# Changing a nanobody against a Sediminibacterium DUF6922 protein

The target is a DUF6922 domain-containing protein from an unclassified Sediminibacterium.

Target sequence: MSALVKYTVADFSDHLFWDFDRNKISLDQPQAQVVQRVLEYGLLKDWIVLTHLYPFQTILLTAMHLRTLDPKAMAFLINISGVSKEDFRCYTTIQSTHPHWSF

Starting nanobody, numbered sequentially along the chain: QVQLVESGGGLVQAGGSLRLSCAVSGRTSSIELVGWFRQAPGKEREFVAGITWSAGYPYVADSAKGRFTISRDNAKNSVYLQMDSLKPEDTALYYCAATEPISVQEIFESSAYQYWGQGTQVTVSS

This is the structural model for those sequences.
Amino acid sequence: MSALVKYTVADFSDHLFWDFDRNKISLDQPQAQVVQRVLEYGLLKDWIVLTHLYPFQTILLTAMHLRTLDPKAMAFLINISGVSKEDFRCYTTIQSTHPHWSF
Amino acid sequence: QVQLVESGGGLVQAGGSLRLSCAVSGRTSSIELVGWFRQAPGKEREFVAGITWSAGYPYVADSAKGRFTISRDNAKNSVYLQMDSLKPEDTALYYCAATEPISVQEIFESSAYQYWGQGTQVTVSS
Repeated sequence: MSALVKYTVADFSDHLFWDFDRNKISLDQPQAQVVQRVLEYGLLKDWIVLTHLYPFQTILLTAMHLRTLDPKAMAFLINISGVSKEDFRCYTTIQSTHPHWSF
Repeated sequence: QVQLVESGGGLVQAGGSLRLSCAVSGRTSSIELVGWFRQAPGKEREFVAGITWSAGYPYVADSAKGRFTISRDNAKNSVYLQMDSLKPEDTALYYCAATEPISVQEIFESSAYQYWGQGTQVTVSS
């Protein structure tokens, strides 16, 4: 029997939210900070929690509007969703402005 | 403490199919992800597909999408890789691997997996 698992914000790994009250995480819409932390620092179990708290499409749209996102986190989303790297703000911003920001 | 035994490899003509099996035993309650990697001669190990142990979420590498399907049989503690439309480029030693908690970014990286089988050879002739 497949488990019918209810997830809450308490199920996120402790290391993701050491610096703020996880009880104030909105369940209505995913916050950019929460999505980014799960993608960049989360365990796979944290991603499963996130996708049970919010609709996948909502998470994906939030991630695509992030100003920055690790290339490996973007690759993960592309792999599971089929969207293009050109759909990500962080990729498009780097392409349009990078010559003066290369260090 | 976790043992993985692959089977199902062999020789097949291009366009054919094979089904690989990975029997998982030992302390399986701690396993989060089971995956398949492959290594062709002179190449690094590369991720092929993975599936979450308890939840059954599959992840398939871009090179295998549409051709390979990963699945799990809870009753047999086994993970399967159905490989269809095989190409000579799929020729490799295929390894089953498993790990306890793994980061989102690391699921494609062989260095992140703790337990490994001995491998089963897949050879695709043209």

The structures and binding effects described here may be plausible, but all are computed predictions, not measurements.

## Trial 1: E32N, Y57L, F108M

In the binder, E32 (CDR1) hydrogen-bonds to the backbone of target K45, Y57 (CDR2) meets target I48 and hydrogen-bonds to H52, and F108 (CDR3) rests against target F76 and N79.

The variant is predicted to bind far worse, so the parent sequence stays. It has no reliable placement on the target. Losing two aromatic rings may be costly, but the changes cannot be judged separately.

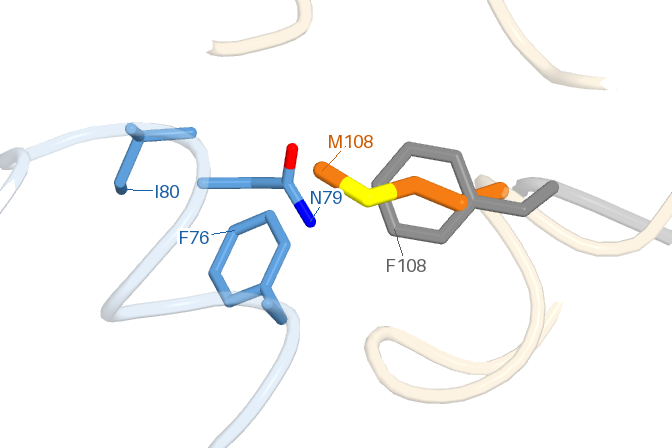
F108M near target F76, N79 and I80, with the old side chain gray, the new one orange and target residues blue. Only one of the repeated predictions is pictured each time, with dashes for its possible hydrogen bonds; the description keeps to bonds found in a majority of the models.

## Trial 2: E32Q, V104I, I107F, F108D

Alongside changes at E32 and F108, this trial enlarges two CDR3 residues. V104 touches target F76 and makes a backbone-to-backbone hydrogen bond with G42, while I107 lies against target L44 and F76.

The predicted loss is large, and nothing is kept. No trustworthy complex emerges. Crowding around target F76, or placing a carboxylate beside its ring, could be responsible.

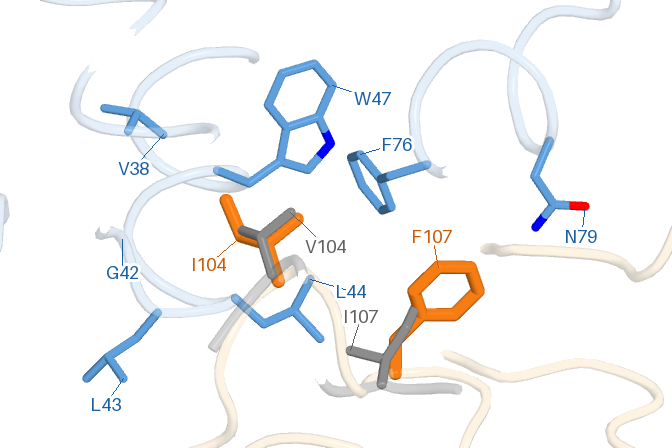
V104I and I107F among target residues including G42, L44 and F76.

## Trial 3: Y57L, Y59R, I107E

Y57 contacts target I48 and H52, its CDR2 neighbor Y59 covers target L44, F76 and I80, and I107 shares L44 and F76.

The modelled interface deteriorates sharply, and the changes are dropped. The binding orientation becomes uncertain. Arginine and glutamate both bring charge to a hydrophobic patch, where shedding their water would probably be expensive.

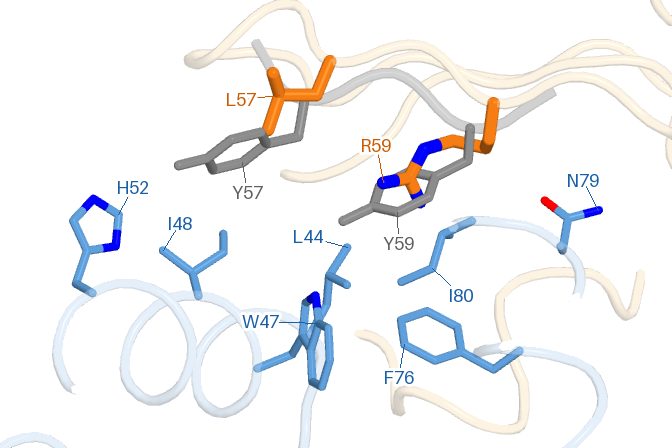
Y59R and Y57L near target L44, I48, H52, F76 and I80.

## Trial 4: E109V

Binder E109, in CDR3, forms a salt bridge with target K72.

Predicted binding is about the same, and the parent sequence is retained. Valine makes no lasting target contact, which suggests that the bridge adds little. Exposed ion pairs often barely repay the cost of displacing water.

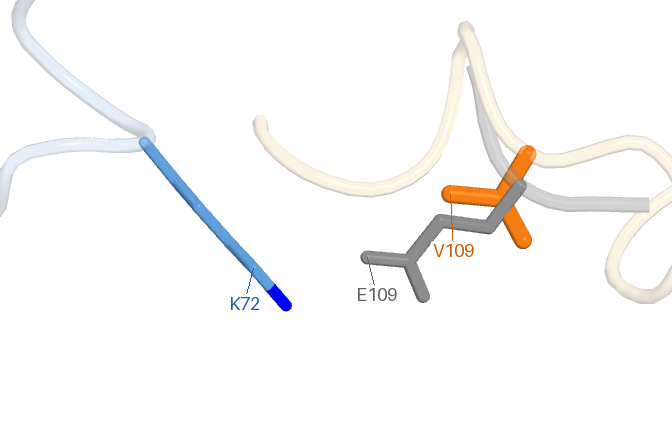
E109V beside target K72.

## Trial 5: E32G, V104A, I107L

E32 bonds to the backbone of target K45, while V104 and I107 flank target F76 and also reach G42 and L44, respectively.

This combination is predicted to bind much worse and is discarded. With no dependable structure, the cause is unclear. Glycine may loosen CDR1, or the reshaped CDR3 side chains may fit poorly despite remaining nonpolar.

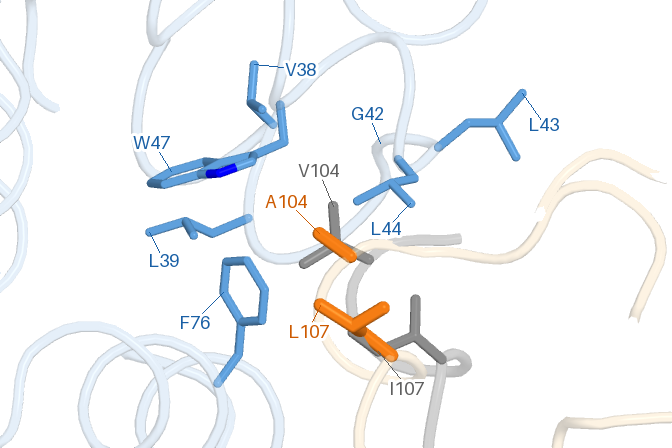
V104A and I107L near target G42, L44 and F76.

## Trial 6: T52S

Binder T52, in CDR2, sits against target L44. Serine keeps its hydroxyl but lacks its methyl group.

The modelled interface holds level, and the change is not adopted here. S52 only grazes target I48, and binder Y57 loses its own I48 contact. Neither that contact nor the methyl group appears essential.

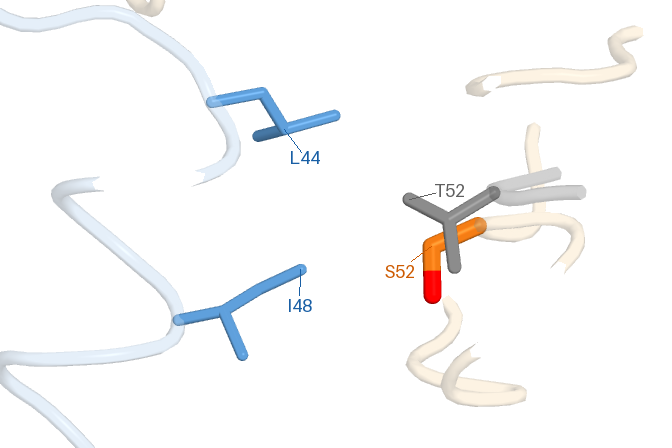
T52S with target L44 and I48.

## Trial 7: L33F, I102V, V104S, I107T

L33 (CDR1), I102 (CDR3) and I107 all touch target L44, and I102 also pairs with its backbone. V104 contacts target G42 and F76.

There is no clear predicted gain or loss, so the parent sequence stands. F33, V102 and T107 all reach target L44, and both CDR3 backbone pairings survive. S104 and T107 no longer touch target F76, but the serine hydrogen-bonds to the backbone of target V38, L39 and G42. These bonds may offset the lost hydrophobic contact, although contacts also shift elsewhere.

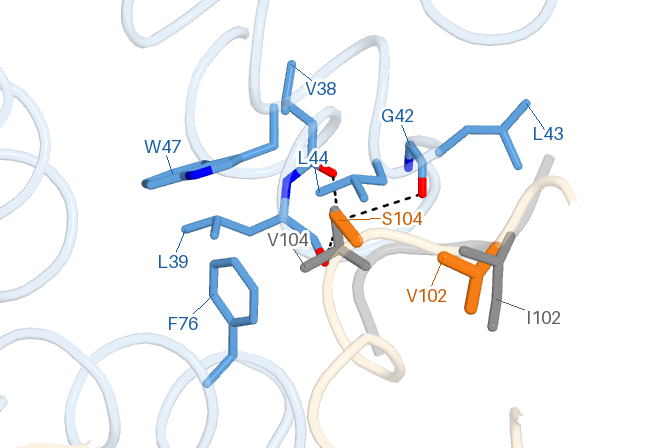
V104S and I102V beside target V38, L39, G42 and L44.

## Trial 8: T52S, S103W, Q105M, I107V

T52 touches target L44, and I107 touches L44 and F76. In CDR3, S103 merely brushes target G42, L43 and L44, while Q105 hydrogen-bonds to target D70 and the L39 backbone and leans on K72.

The variant is predicted to bind better and becomes the parent sequence. W103 spreads across target H15, Y41, G42 and L43. M105 trades hydrogen bonds for close contact with target E40, D70, K72 and A73, and V107 retains L44 and F76. S52 just skims target I48, while binder A55 gains contact with I48 and V104 with target L39.

The broad tryptophan ring plausibly buries underused surface, and flexible methionine can lie along the carbon portions of charged side chains. Neither is tested alone, so the credit belongs to the group.

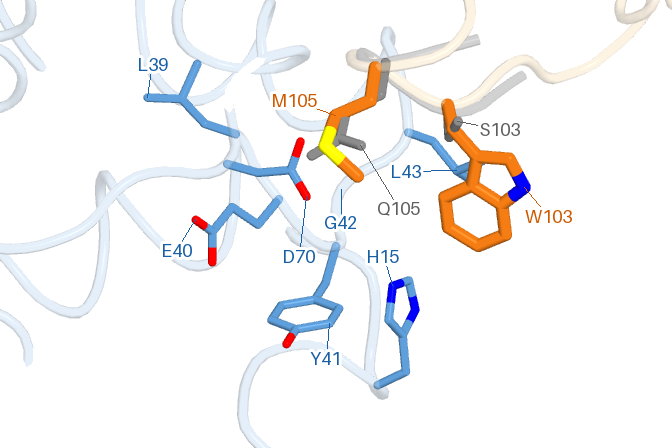
Q105M and S103W with target H15, E40, Y41, G42, L43 and D70.

## Trial 9: A55G

The methyl group of binder A55, in CDR2, now touches target I48.

Removing it makes no real difference to predicted binding, and the parent sequence is unchanged. Glycine has no persistent contact, again suggesting that I48 offers little to these small CDR2 residues.

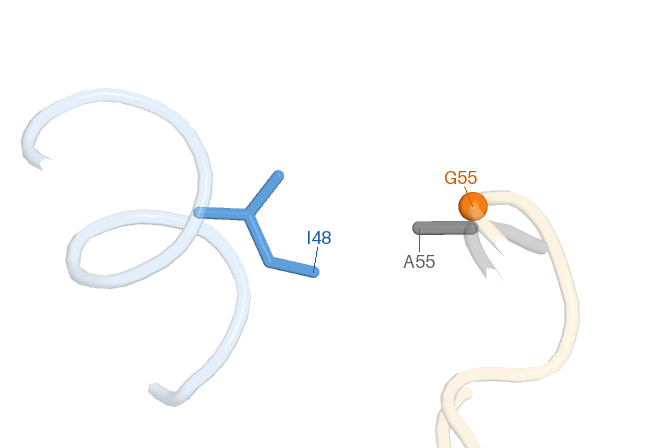
A55G next to target I48.

## Trial 10: M105F, V107D, E109I

M105 lies among target E40, D70, K72 and A73, V107 meets target L44 and F76, and E109 now only grazes target K72.

A large predicted loss rules this set out, and no convincing arrangement is found. Given trial 4, losing E109 is a weak suspect. Aspartate against the hydrophobic patch, or a rigid ring replacing methionine, seems likelier.

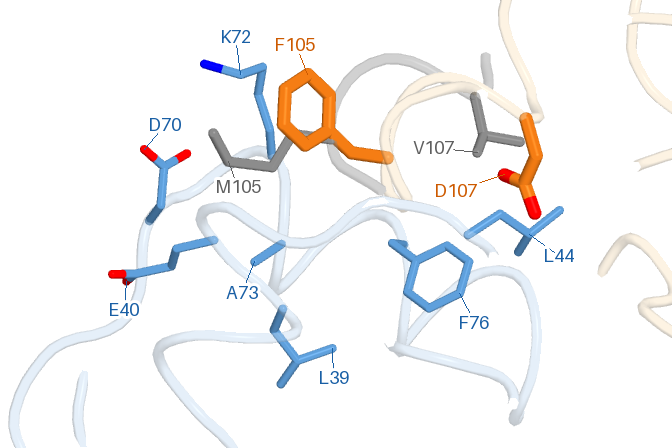
M105F and V107D near target E40, L44, D70, K72 and F76.

## Trial 11: E32G, L33W, V107W

Glycine removes E32's side chain from beside the target K45 backbone. Tryptophans replace L33 and V107, which both touch target L44, with V107 also reaching F76.

The modelled interface deteriorates badly, leaving the parent sequence in place. The nanobody's position is unresolved. Two bulky rings may overcrowd target L44, though E32G could also contribute.

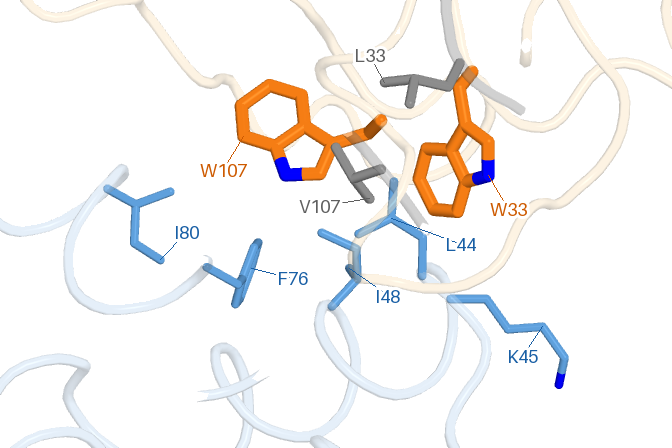
V107W and L33W around target L44, K45 and F76.

## Trial 12: L33F, A55P, V104M, F108D

L33 touches target L44, and A55 touches target I48. V104 fits against target L39 and F76 while pairing with G42, and F108 covers target F76 and N79.

The result is predicted to bind far worse and is set aside, with no reliable contacts to inspect. L33F was tolerated in trial 7, so suspicion leans toward proline constraining CDR2, the longer residue at 104, or the charge at 108.

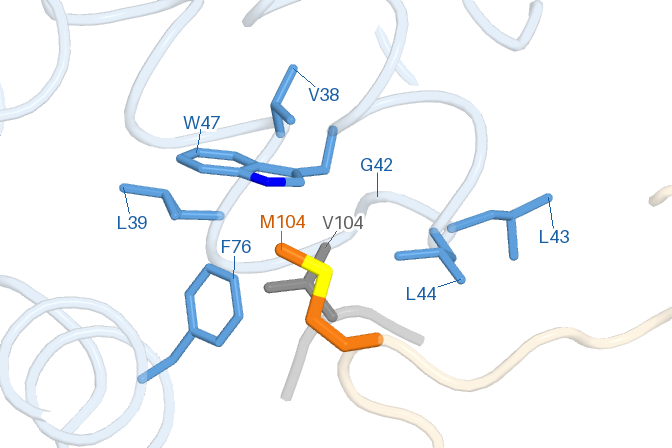
V104M among target residues including L39, G42 and F76.

## Trial 13: I102L, W103D, F108G

I102 contacts both the backbone and side chain of target L44. W103 covers target H15 and Y41 through L43, and F108 meets target F76 and N79.

The predicted loss is severe, and the changes are rejected. The complex cannot be modelled with confidence. Removing both CDR3 rings probably sacrifices much buried surface, but leucine's role is unknown.

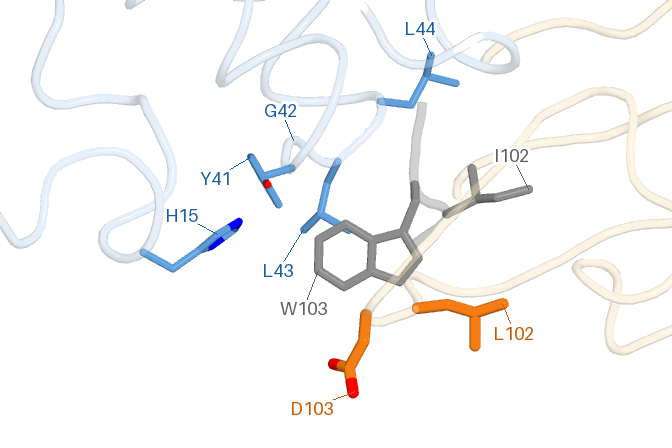
W103D and I102L near target H15, Y41, L43 and L44, with the variant laid onto the earlier design's pose.

## Trial 14: L33F, A55G, T99P

L33 rests on target L44 and A55 on target I48, while T99, in CDR3, has no steady target contact.

The modelled interface improves, and all three changes carry forward. F33 keeps target L44, whereas G55 and P99 make no lasting contact. A55G alone was neutral, so perhaps phenylalanine covers L44 more fully or proline steadies CDR3. The contacts do not settle this.

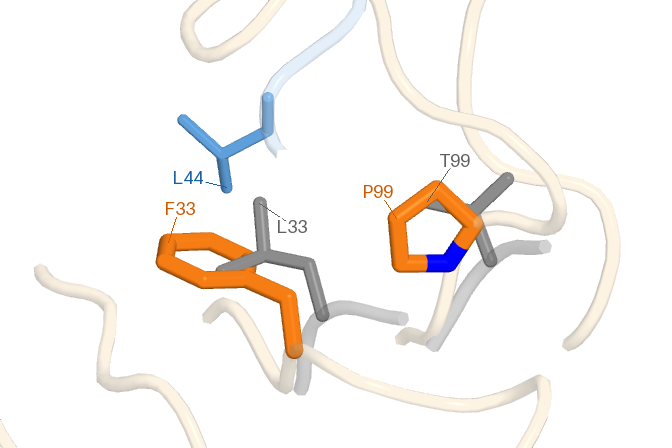
L33F and T99P, shown with target L44.

## Trial 15: Y57W

In the current parent sequence, binder Y57 lies against target I80.

Tryptophan gives a predicted gain and is kept. W57 reaches target L44, W47, I48 and F76. Binder Y59 gives up target F76 and instead touches N79, hydrogen-bonding to its backbone. This single change accounts for the gain, probably because the larger ring covers more hydrophobic surface.

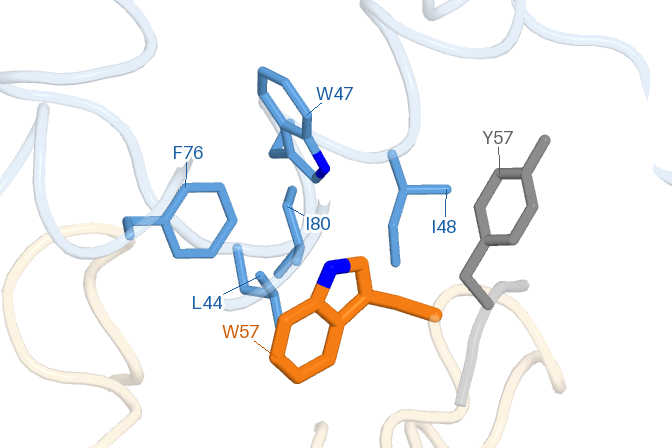
Y57W with target L44, W47, I48, F76 and I80, the old binder laid onto the new pose.

## Trial 16: W57Y, E100D, E106G

W57, which spans target L44, W47, I48 and F76, returns to tyrosine. Neither E100 nor E106, both in CDR3, steadily touches the target.

This variant is predicted to bind better and becomes the parent sequence. Y57 returns to target I80, binder Y59 swaps target N79 for L44 and F76, and the backbone of binder V60 hydrogen-bonds to N79.

D100 and G106 make no stable contacts, yet they are the only differences from the trial 14 design. The pair may therefore help indirectly, through loop shape or reduced negative charge. Nothing here shows that tyrosine itself beats tryptophan.

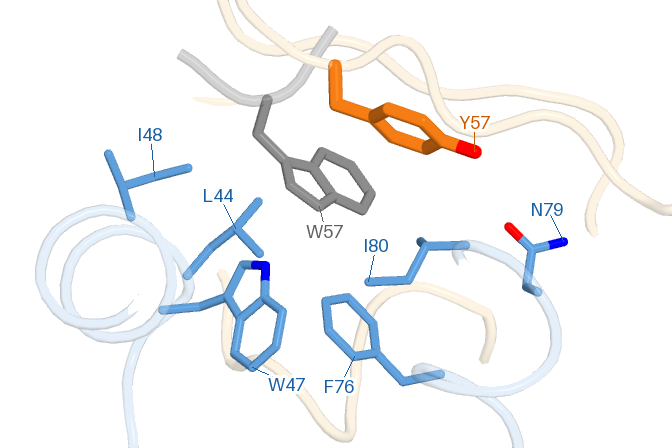
W57Y near target L44, W47, I48, F76, N79 and I80.

## Trial 17: Y59R, P101K, W103E, F108T

Y59 covers target L44, F76 and I80. In CDR3, P101 touches target L43, W103 spans target H15 and Y41 through L43, and F108 meets target F76 and N79.

The modelled interface deteriorates greatly, so the parent sequence remains. The nanobody sits differently: R59 hydrogen-bonds to target N79, K101 skims L44, E103 lies against K72, and T108 has no steady contact. These polar replacements apparently cannot make up for the lost rings.

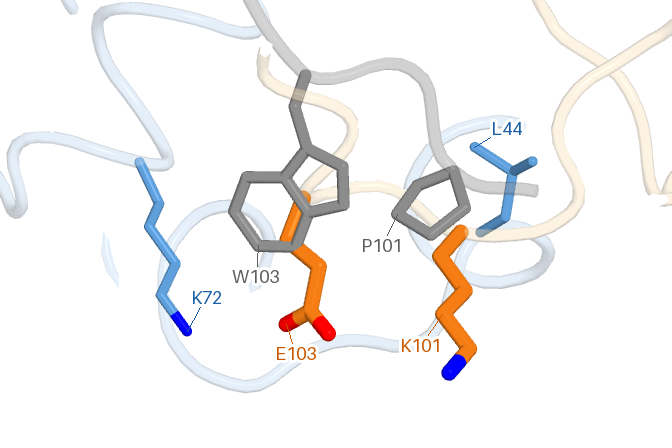
W103E and P101K with target L44 and K72, the old binder laid onto the new pose.

## The final design and what the predictions favor

The best design comes from trial 16 and carries L33F, T52S, A55G, T99P, E100D, S103W, Q105M, E106G and I107V. It is predicted to bind far better than the start, with a confidently modelled interface.

Final sequence: QVQLVESGGGLVQAGGSLRLSCAVSGRTSSIEFVGWFRQAPGKEREFVAGISWSGGYPYVADSAKGRFTISRDNAKNSVYLQMDSLKPEDTALYYCAAPDPIWVMGVFESSAYQYWGQGTQVTVSS

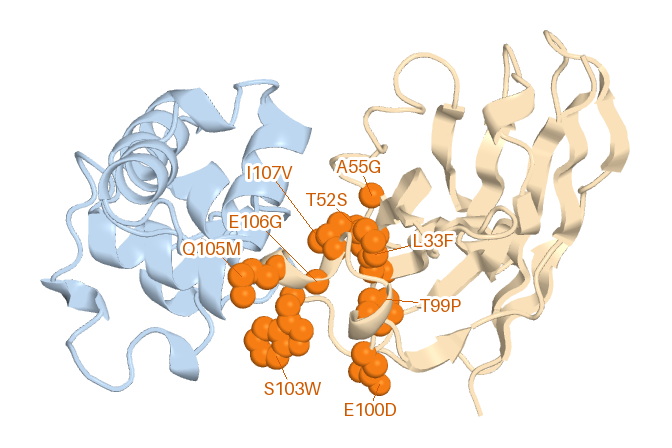
The final complex, with the target pale blue, the binder pale orange and side chains that differ from the start as orange spheres.

The predictions favor hydrophobic coverage of target L44, F76 and I80. Binder F33, Y59 and F108 supply aromatic rings, position 57 accepts tyrosine or tryptophan, and compact, branched side chains suit 102, 104 and 107. Backbone bonds from binder 102 and 104 to target L44 and G42 appear to anchor CDR3, while framework V60 and K65 hydrogen-bond to target N79.

Beside this core, the favored combination puts tryptophan at binder 103, over target H15 and Y41 through L43, and methionine at 105, toward target K72 and A73. Binder 52, 55 and 109 look permissive, and non-contacting CDR3 positions are worth varying.

The predictions disfavor charge at binder 59, 103, 107 or 108, large rings at 107, and removal of the interface aromatics. These warnings all come from combined changes, so they are firmer as a pattern than at any single position.